# Substitutions in a nanobody against a Pasteurellaceae phospholipase

The target is a phospholipase from Pasteurellaceae, possibly a single domain of it: MSKKHYCTGWKSAPSDVNDCCHQHDRDYGINGTVSRKEADERFLQCMLKNKRPILGRILYGLVRVFGGIWFKKKK

The starting nanobody, numbered sequentially along its chain: EVQLQASGGGLVQAGGSLRLSCAASRSLSDFLVMGWYRQAPGKQRELVASIINSGVTYYPDSVKGRFAISRDNAENTVYLQMNSLKPEDTAVYYCNTEDYNGRHFWGQGTQVTVSS

Modelled complex:
Amino acid sequence: MSKKHYCTGWKSAPSDVNDCCHQHDRDYGINGTVSRKEADERFLQCMLKNKRPILGRILYGLVRVFGGIWFKKKK
Amino acid sequence: EVQLQASGGGLVQAGGSLRLSCAASRSLSDFLVMGWYRQAPGKQRELVASIINSGVTYYPDSVKGRFAISRDNAENTVYLQMNSLKPEDTAVYYCNTEDYNGRHFWGQGTQVTVSS
Repeated sequence: MSKKHYCTGWKSAPSDVNDCCHQHDRDYGINGTVSRKEADERFLQCMLKNKRPILGRILYGLVRVFGGIWFKKKK
Repeated sequence: EVQLQASGGGLVQAGGSLRLSCAASRSLSDFLVMGWYRQAPGKQRELVASIINSGVTYYPDSVKGRFAISRDNAENTVYLQMNSLKPEDTAVYYCNTEDYNGRHFWGQGTQVTVSS
């Protein structure tokens, strides 16, 4: 119904940040074509290029530690 | 249905350059992400470059600064410029696209061989 939001816990994420999250969510899904490390690195580079170096690094650190819980668990 | 036609591979001496092309059968705007992967014999396929619909690119450290992905939306074509090639870049290179529904489409491989 409303706009799709791909950044967990951030419904108002700017569209450029939301695109980084979208790519990362797809990479973590069952049909993803990259390793978890590749997905997380690609997410970080996306955030850096969208001029969010601090937020990007914080989120990268979180998914490096906790992302294994979710990797390839979603449909 | 999406068809991807990869071309531009070949034999090149170390230090040389090649440009790979991947022509898509539909608008590149239909894809969330487009990318290039490579696979050498006995190794796992690895991502070497990608570009999302907004234009943001990614490169792993092994190729960063040497490879450049770009696209031409008018020609529905994605490019990989490979510079300063090394023998370890020898592999079959594949283009891949992912649509907004999570479906992936693969091109046929194109061989890149870098001789020392």

All structures and changes in binding described here were computed, not measured.

## Mutant 1

The Val56→Leu and Glu98→Ile variant was predicted to engage the target far less strongly than the starting design. The binder's Val56, in CDR2, had rested against target Cys46 and Lys49, while Glu98, in CDR3, lay against target Arg26, close to the like-charged Asp27. The mutant had no reliable pose, so it was unclear whether the longer leucine or the lost charge mattered more.

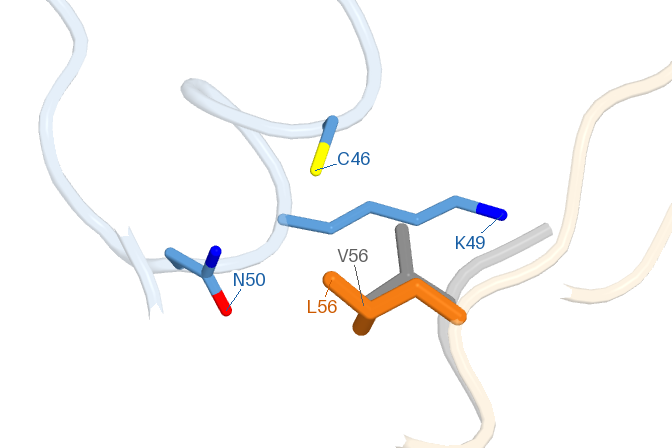
Val56→Leu near target Cys46, Lys49 and Asn50, with the old side chain in gray, the new one in orange and target residues in blue. The close-ups each come from a single predicted structure, whose polar contacts are dashed; a bond that most other predictions lack is treated as absent in the text.

## Mutant 2

With Val33→Gln and Asn53→Phe, the predicted binding verdict was an improvement. In CDR1, Val33 had only grazed target Gln23 and Arg42, whereas the longer, polar glutamine hydrogen-bonded to Arg42. In CDR2, the phenylalanine ring packed against target Asp19, which asparagine had hardly reached.

The binder also gained contacts with target Arg26, through Leu32 and the backbone of Asp99. Either substitution could have driven the gain, and both were carried forward in what became the current lead.

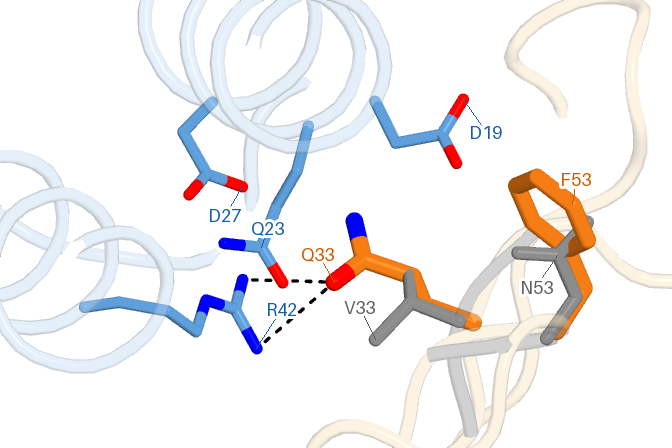
Val33→Gln and Asn53→Phe with target Asp19, Gln23, Asp27 and Arg42.

## Mutant 3

For Ile52→Phe with His104→Gln, the computed binding outlook was strongly negative. Ile52, in CDR2, had packed against target Gln23. His104, in CDR3, had hydrogen-bonded to the backbone of target Asn31 and lain against that loop residue and Thr33. Glutamine can form hydrogen bonds but lacks histidine's flat ring, a possible drawback, though no dependable pose emerged to show it.

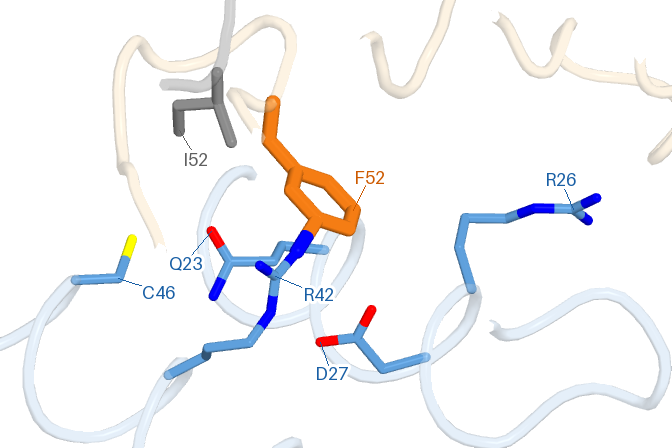
Ile52→Phe among target Gln23, Arg26, Asp27, Arg42 and Cys46.

## Mutant 4

Computed against the current lead, Glu98→Asn with His104→Gln came out sharply negative for binding. In the lead, Glu98 formed a salt bridge with target Arg26, which neutral asparagine cannot do. The mutant could not be placed with confidence, and the simultaneous change at the loop-binding His104 left the cause unresolved.

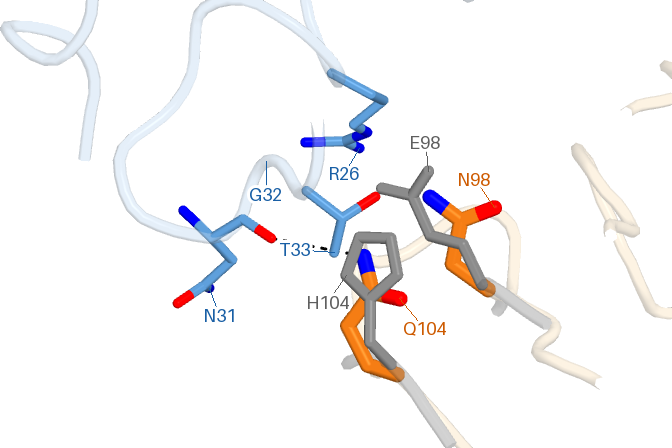
His104→Gln and Glu98→Asn beside target Arg26, Asn31, Gly32 and Thr33.

## Mutant 5

Relative to the current lead, Val56→Gly and Glu98→Asn made the nanobody a much poorer predicted binder. Glycine removed the side chain that had covered target Cys46 and Lys49, and asparagine again removed the charge facing Arg26. Both losses were plausible causes, but the modelled complex was too uncertain to interpret.

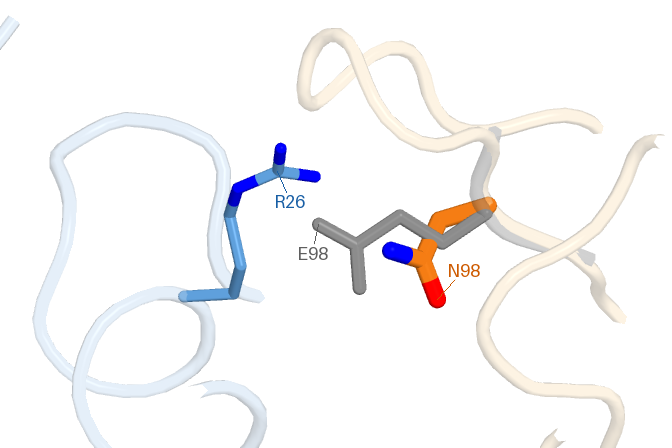
Glu98→Asn near target Arg26, with the mutant laid onto the earlier design's pose.

## Mutant 6

The Gln33→Val, Ser54→Ala and Asn101→Lys variant was expected to bind far more weakly than the current lead, and it found no convincing pose. Valine could not supply Gln33's hydrogen bond to target Arg42. Ser54 in CDR2 and Asn101 in CDR3 had only brushed target Asp19 and Arg26, respectively, although a lysine near that arginine might have been repelled.

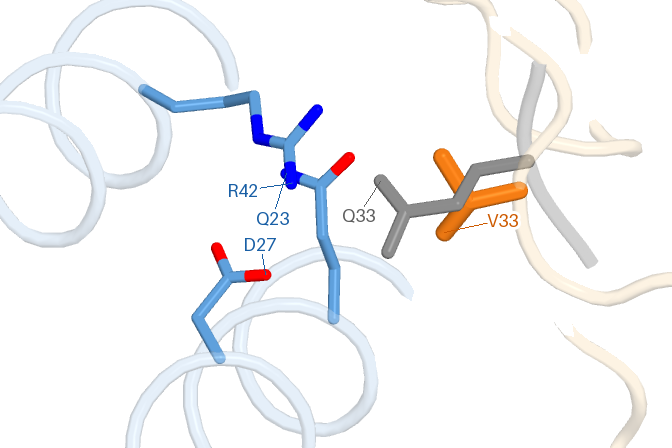
Gln33→Val near target Gln23, Asp27 and Arg42.

## Mutant 7

The modelled verdict on Leu32→Ile, Asn96→His and Gly102→Tyr was improved binding. In CDR1, Ile32 kept leucine's packing against target His22 and Arg26. In CDR3, His96 remained as marginal to target Thr33 as asparagine had been, but Tyr102 packed against Arg26, which glycine had scarcely touched. Aromatic rings sit well against arginine, making tyrosine a plausible contributor, though it was not tested alone.

The binder's Glu98 also gained a hydrogen bond to target Gln23, while Tyr37 lost its packing against target Thr33 and Tyr100 against His22. This mutant became the current lead with all three substitutions.

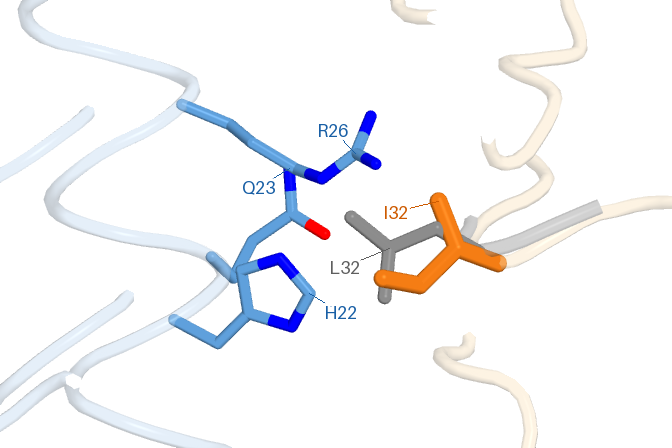
Leu32→Ile beside target His22, Gln23 and Arg26.

## Mutant 8

Tyr100→Phe with His104→Ala had a very poor predicted binding outlook and no trustworthy pose. Tyr100, in CDR3, had hydrogen-bonded to target Arg26 through its backbone, which phenylalanine could in principle also do. Alanine, however, removed the ring that had lain along target Asn31 and Thr33, making it the likelier culprit.

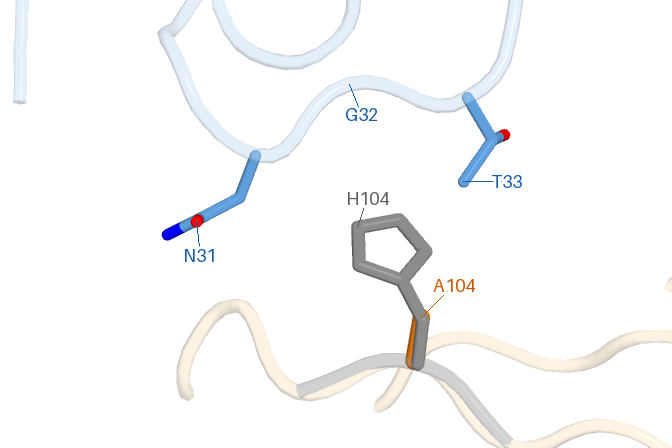
His104→Ala by target Asn31, Gly32 and Thr33, with the mutant laid onto the earlier design's pose.

## Mutant 9

Ser54→Asn with Tyr102→Gly was computed to be strongly negative for binding against the current lead, and its placement was uncertain. Ser54 had made little contact with target Asp19, while glycine gave up Tyr102's packing against Arg26. Earlier leads had managed with glycine there, so that lost contact hardly explained the size of the drop.

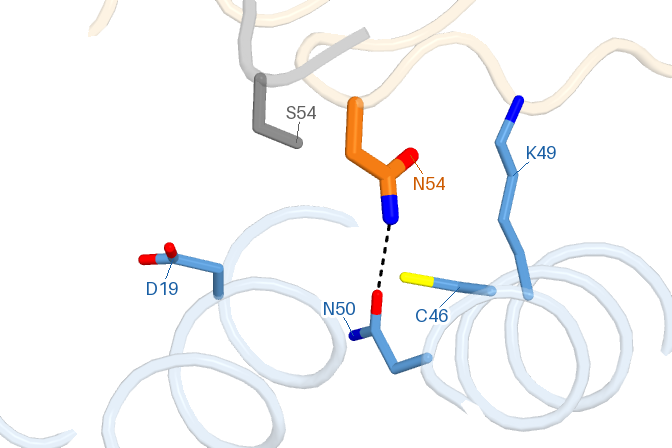
Ser54→Asn with target Asp19, Cys46, Lys49 and Asn50.

## Mutant 10

Relative to the current lead, Tyr58→Trp and Tyr59→Asn made a far weaker binder in the prediction, with no credible pose. In CDR2, Tyr58 had hydrogen-bonded to target Glu41 and packed along the helix at Glu41, Arg42 and Gln45. Tyr59 had bonded to Gln45 through its backbone. Tryptophan is bulkier than tyrosine and has no hydroxyl, so it may have fitted that helix badly.

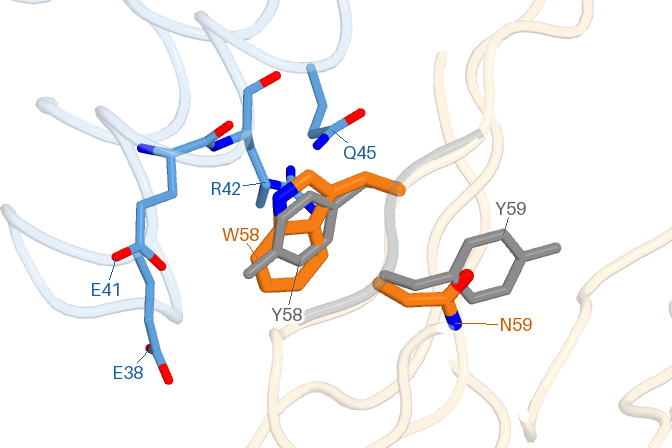
Tyr58→Trp and Tyr59→Asn against target Glu38, Glu41, Arg42 and Gln45.

## Mutant 11

The Ile52→Phe and Ser54→Asn variant was predicted to engage the target more strongly than the current lead, and replaced it. Phe52 packed against target Gln23 as isoleucine had, and Asn54, like serine, only skimmed Asp19.

The contacts changed elsewhere. The binder's Gln33 gained a hydrogen bond to target Gln23, and Tyr37 regained its packing against Thr33. Glu98 lost its bond to Gln23 but also its unfavorable closeness to Asp27, and Ile32 left His22. The gain may therefore have come from a subtle resettling of the interface. Both substitutions had appeared in much weaker mutants, so their effects seemed to depend on the accompanying sequence.

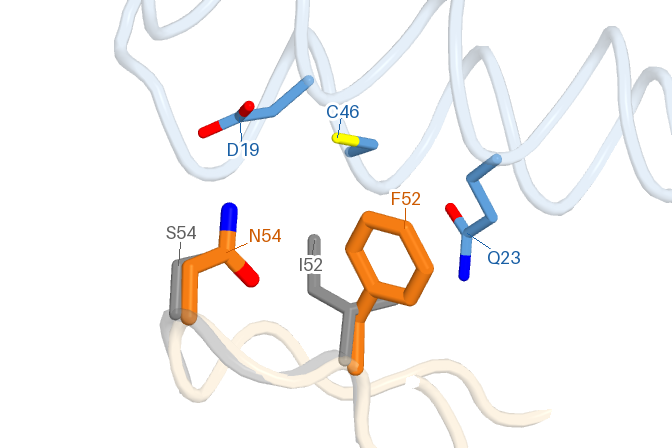
Ile52→Phe and Ser54→Asn near target Asp19, Gln23 and Cys46.

## Mutant 12

For Thr57→Phe with Tyr58→Gly, the computed verdict was greatly worsened binding. Thr57, in CDR2, had been only lightly in touch with target Gln45 and Lys49. Glycine removed all of Tyr58's side-chain contact with the Glu41 helix, probably the greater loss, although no reliable pose was available to check.

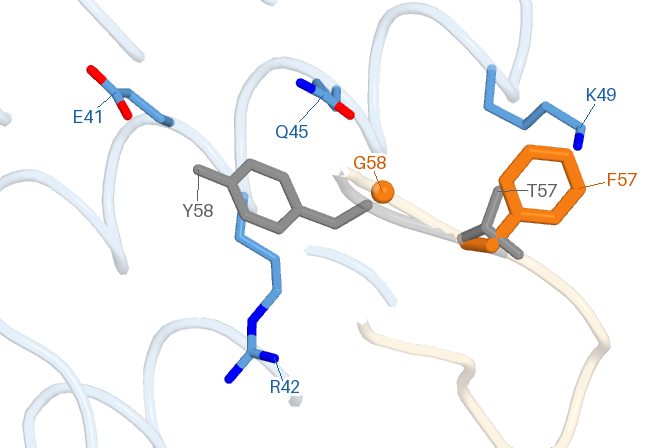
Tyr58→Gly and Thr57→Phe near target Glu41, Arg42, Gln45 and Lys49, laid onto the earlier design's pose.

## Mutant 13

The predicted binding outlook for Glu98→Asp with Tyr102→Arg was decidedly negative. The shorter Asp98 kept the salt bridge to target Arg26 but no longer packed against it. Arg102 put a positive charge beside that same arginine in place of a ring, suggesting repulsion. The binder also lost hydrogen bonds from Gln33 to target Gln23, from Arg45 to the backbone of target Thr33, and from Tyr100's backbone to Arg26.

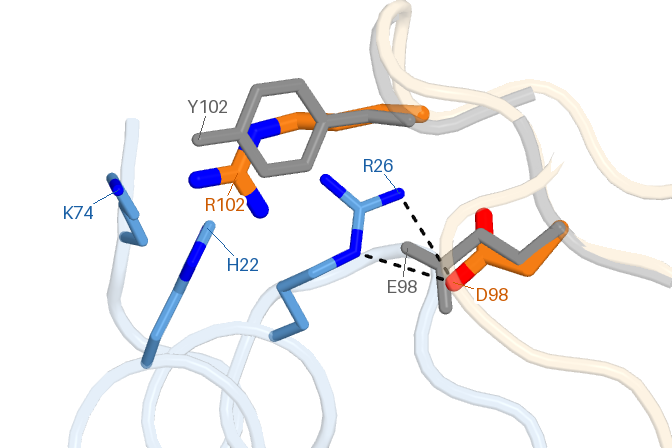
Tyr102→Arg and Glu98→Asp with target His22, Arg26 and Lys74.

## Mutant 14

Computed against the current lead, Ile32→Val with Tyr100→Phe was negative for binding. Val32 still packed against target Arg26, and Phe100 kept the backbone hydrogen bond to it. The binder's Phe53 lost its packing against target Asp19, but the contacts at the substituted positions did not explain the decline.

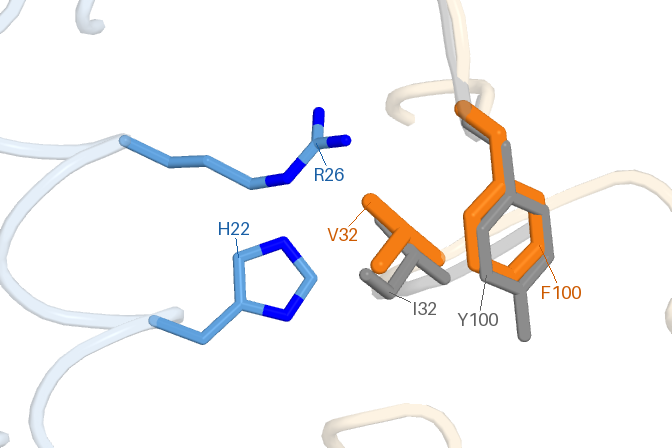
Ile32→Val and Tyr100→Phe beside target His22 and Arg26.

## Mutant 15

Relative to the current lead, Phe52→Ile, Asn54→Phe and His104→Glu gave a much poorer modelled binder, without a dependable pose. Isoleucine had packed against target Gln23 in earlier leads, and position 54 had barely reached Asp19. Suspicion thus fell on losing His104's fit against the target's Asn31 loop, though the bulky Phe54 could also have interfered.

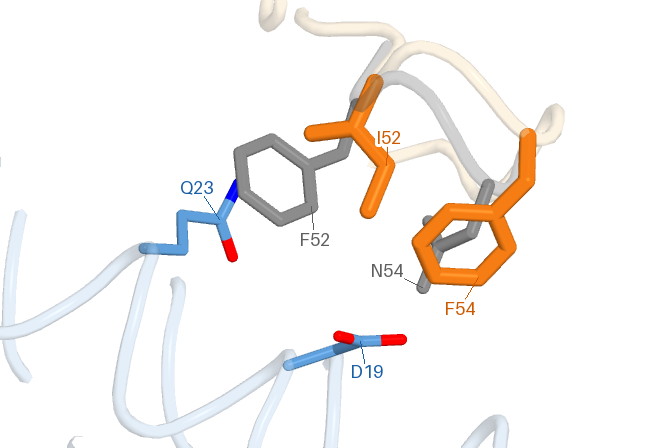
Phe52→Ile and Asn54→Phe near target Asp19 and Gln23, laid onto the earlier design's pose.

## Mutant 16

The Phe52→Tyr and Tyr58→Gly variant was predicted to hold the target far less firmly than the current lead. Tyrosine added a hydroxyl to the ring facing target Gln23, and glycine again stripped away the side chain spanning Glu41, Arg42 and Gln45. The pose was too uncertain to judge the hydroxyl's effect.

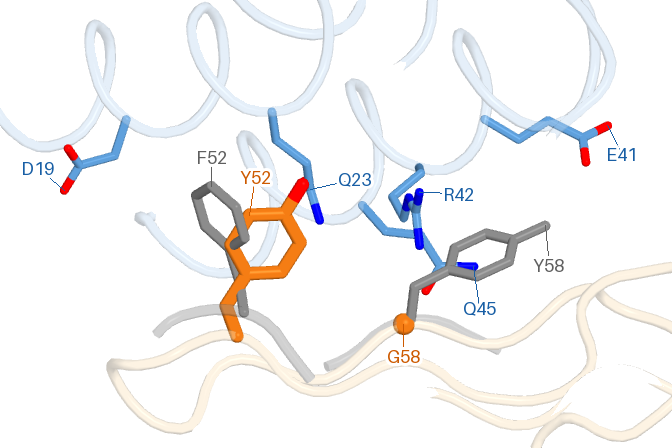
Phe52→Tyr and Tyr58→Gly with target Asp19, Gln23, Glu41, Arg42 and Gln45, laid onto the earlier design's pose.

## Mutant 17

With Tyr58→Met and Tyr59→Arg, the predicted verdict was much worse binding, and no clear pose emerged. Methionine is hydrophobic but lacks tyrosine's ring and hydroxyl, so it probably could not reproduce the interaction with target Glu41. Arginine might also have disturbed position 59's backbone bond to target Gln45.

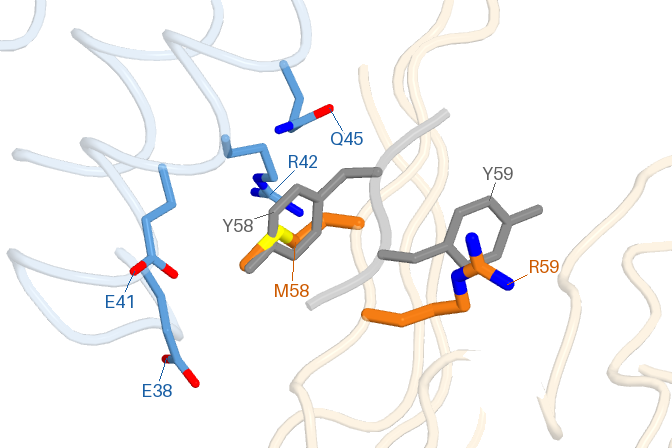
Tyr58→Met and Tyr59→Arg against target Glu38, Glu41, Arg42 and Gln45.

## Mutant 18

Phe52→Trp with Tyr58→Ser had a strongly negative computed binding outlook, again with no secure placement. Tryptophan may have crowded target Gln23. Serine retained a hydroxyl, but on a side chain probably too short to reach Glu41 or cover Arg42 and Gln45.

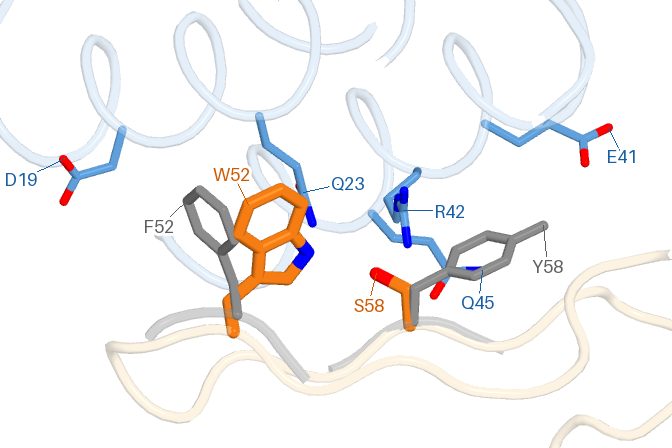
Tyr58→Ser and Phe52→Trp with target Asp19, Gln23, Glu41, Arg42 and Gln45, laid onto the earlier design's pose.

## The resulting design

Mutant 11 was the best overall, with a confidently modelled interface and far better predicted binding than the start. It carried Leu32→Ile, Val33→Gln, Ile52→Phe, Asn53→Phe, Ser54→Asn, Asn96→His and Gly102→Tyr.

Its sequence: EVQLQASGGGLVQAGGSLRLSCAASRSLSDFIQMGWYRQAPGKQRELVASIFFNGVTYYPDSVKGRFAISRDNAENTVYLQMNSLKPEDTAVYYCHTEDYNYRHFWGQGTQVTVSS

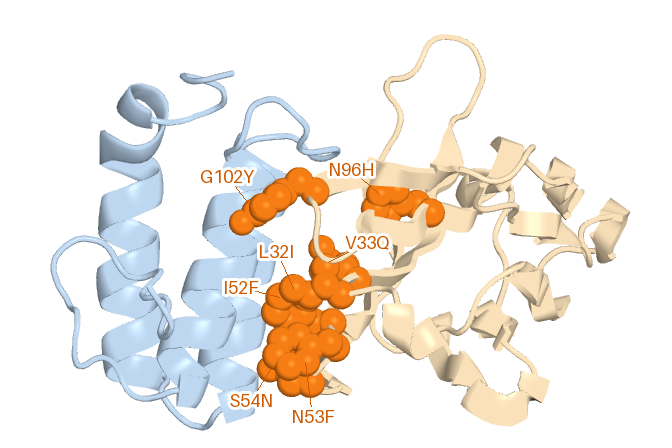
The whole final complex, with the target in pale blue, the binder in pale orange and side chains that differ from the start as orange spheres.

## What this target wants from a binder

Around target Arg26, the predictions favored an acidic Glu98, packing from Ile32 and the aromatic Tyr102, and backbone hydrogen bonds from binder residues 99 and 100. They also favored a polar Gln33 bridging target Gln23 and Arg42, with phenylalanines at 52 and 53 against Gln23 and Asp19.

Along the target's Glu41 helix, the favored arrangement had Tyr58 supplying both packing and a hydrogen bond, a compact hydrophobic Val56 against Cys46 and Lys49, and hydrogen bonds from Leu47, Ser50 and Tyr59. The target's Asn31 to Val34 loop was held by His104 and the binder's framework residues Tyr37, Arg45, Leu47 and Trp106.

The predictions argued against replacing Tyr58, His104, Glu98 or Val56, and against adding positive charge near target Arg26. Every such mutant was predicted to bind far more weakly, but each carried other substitutions too, so the case against any single change remained an inference.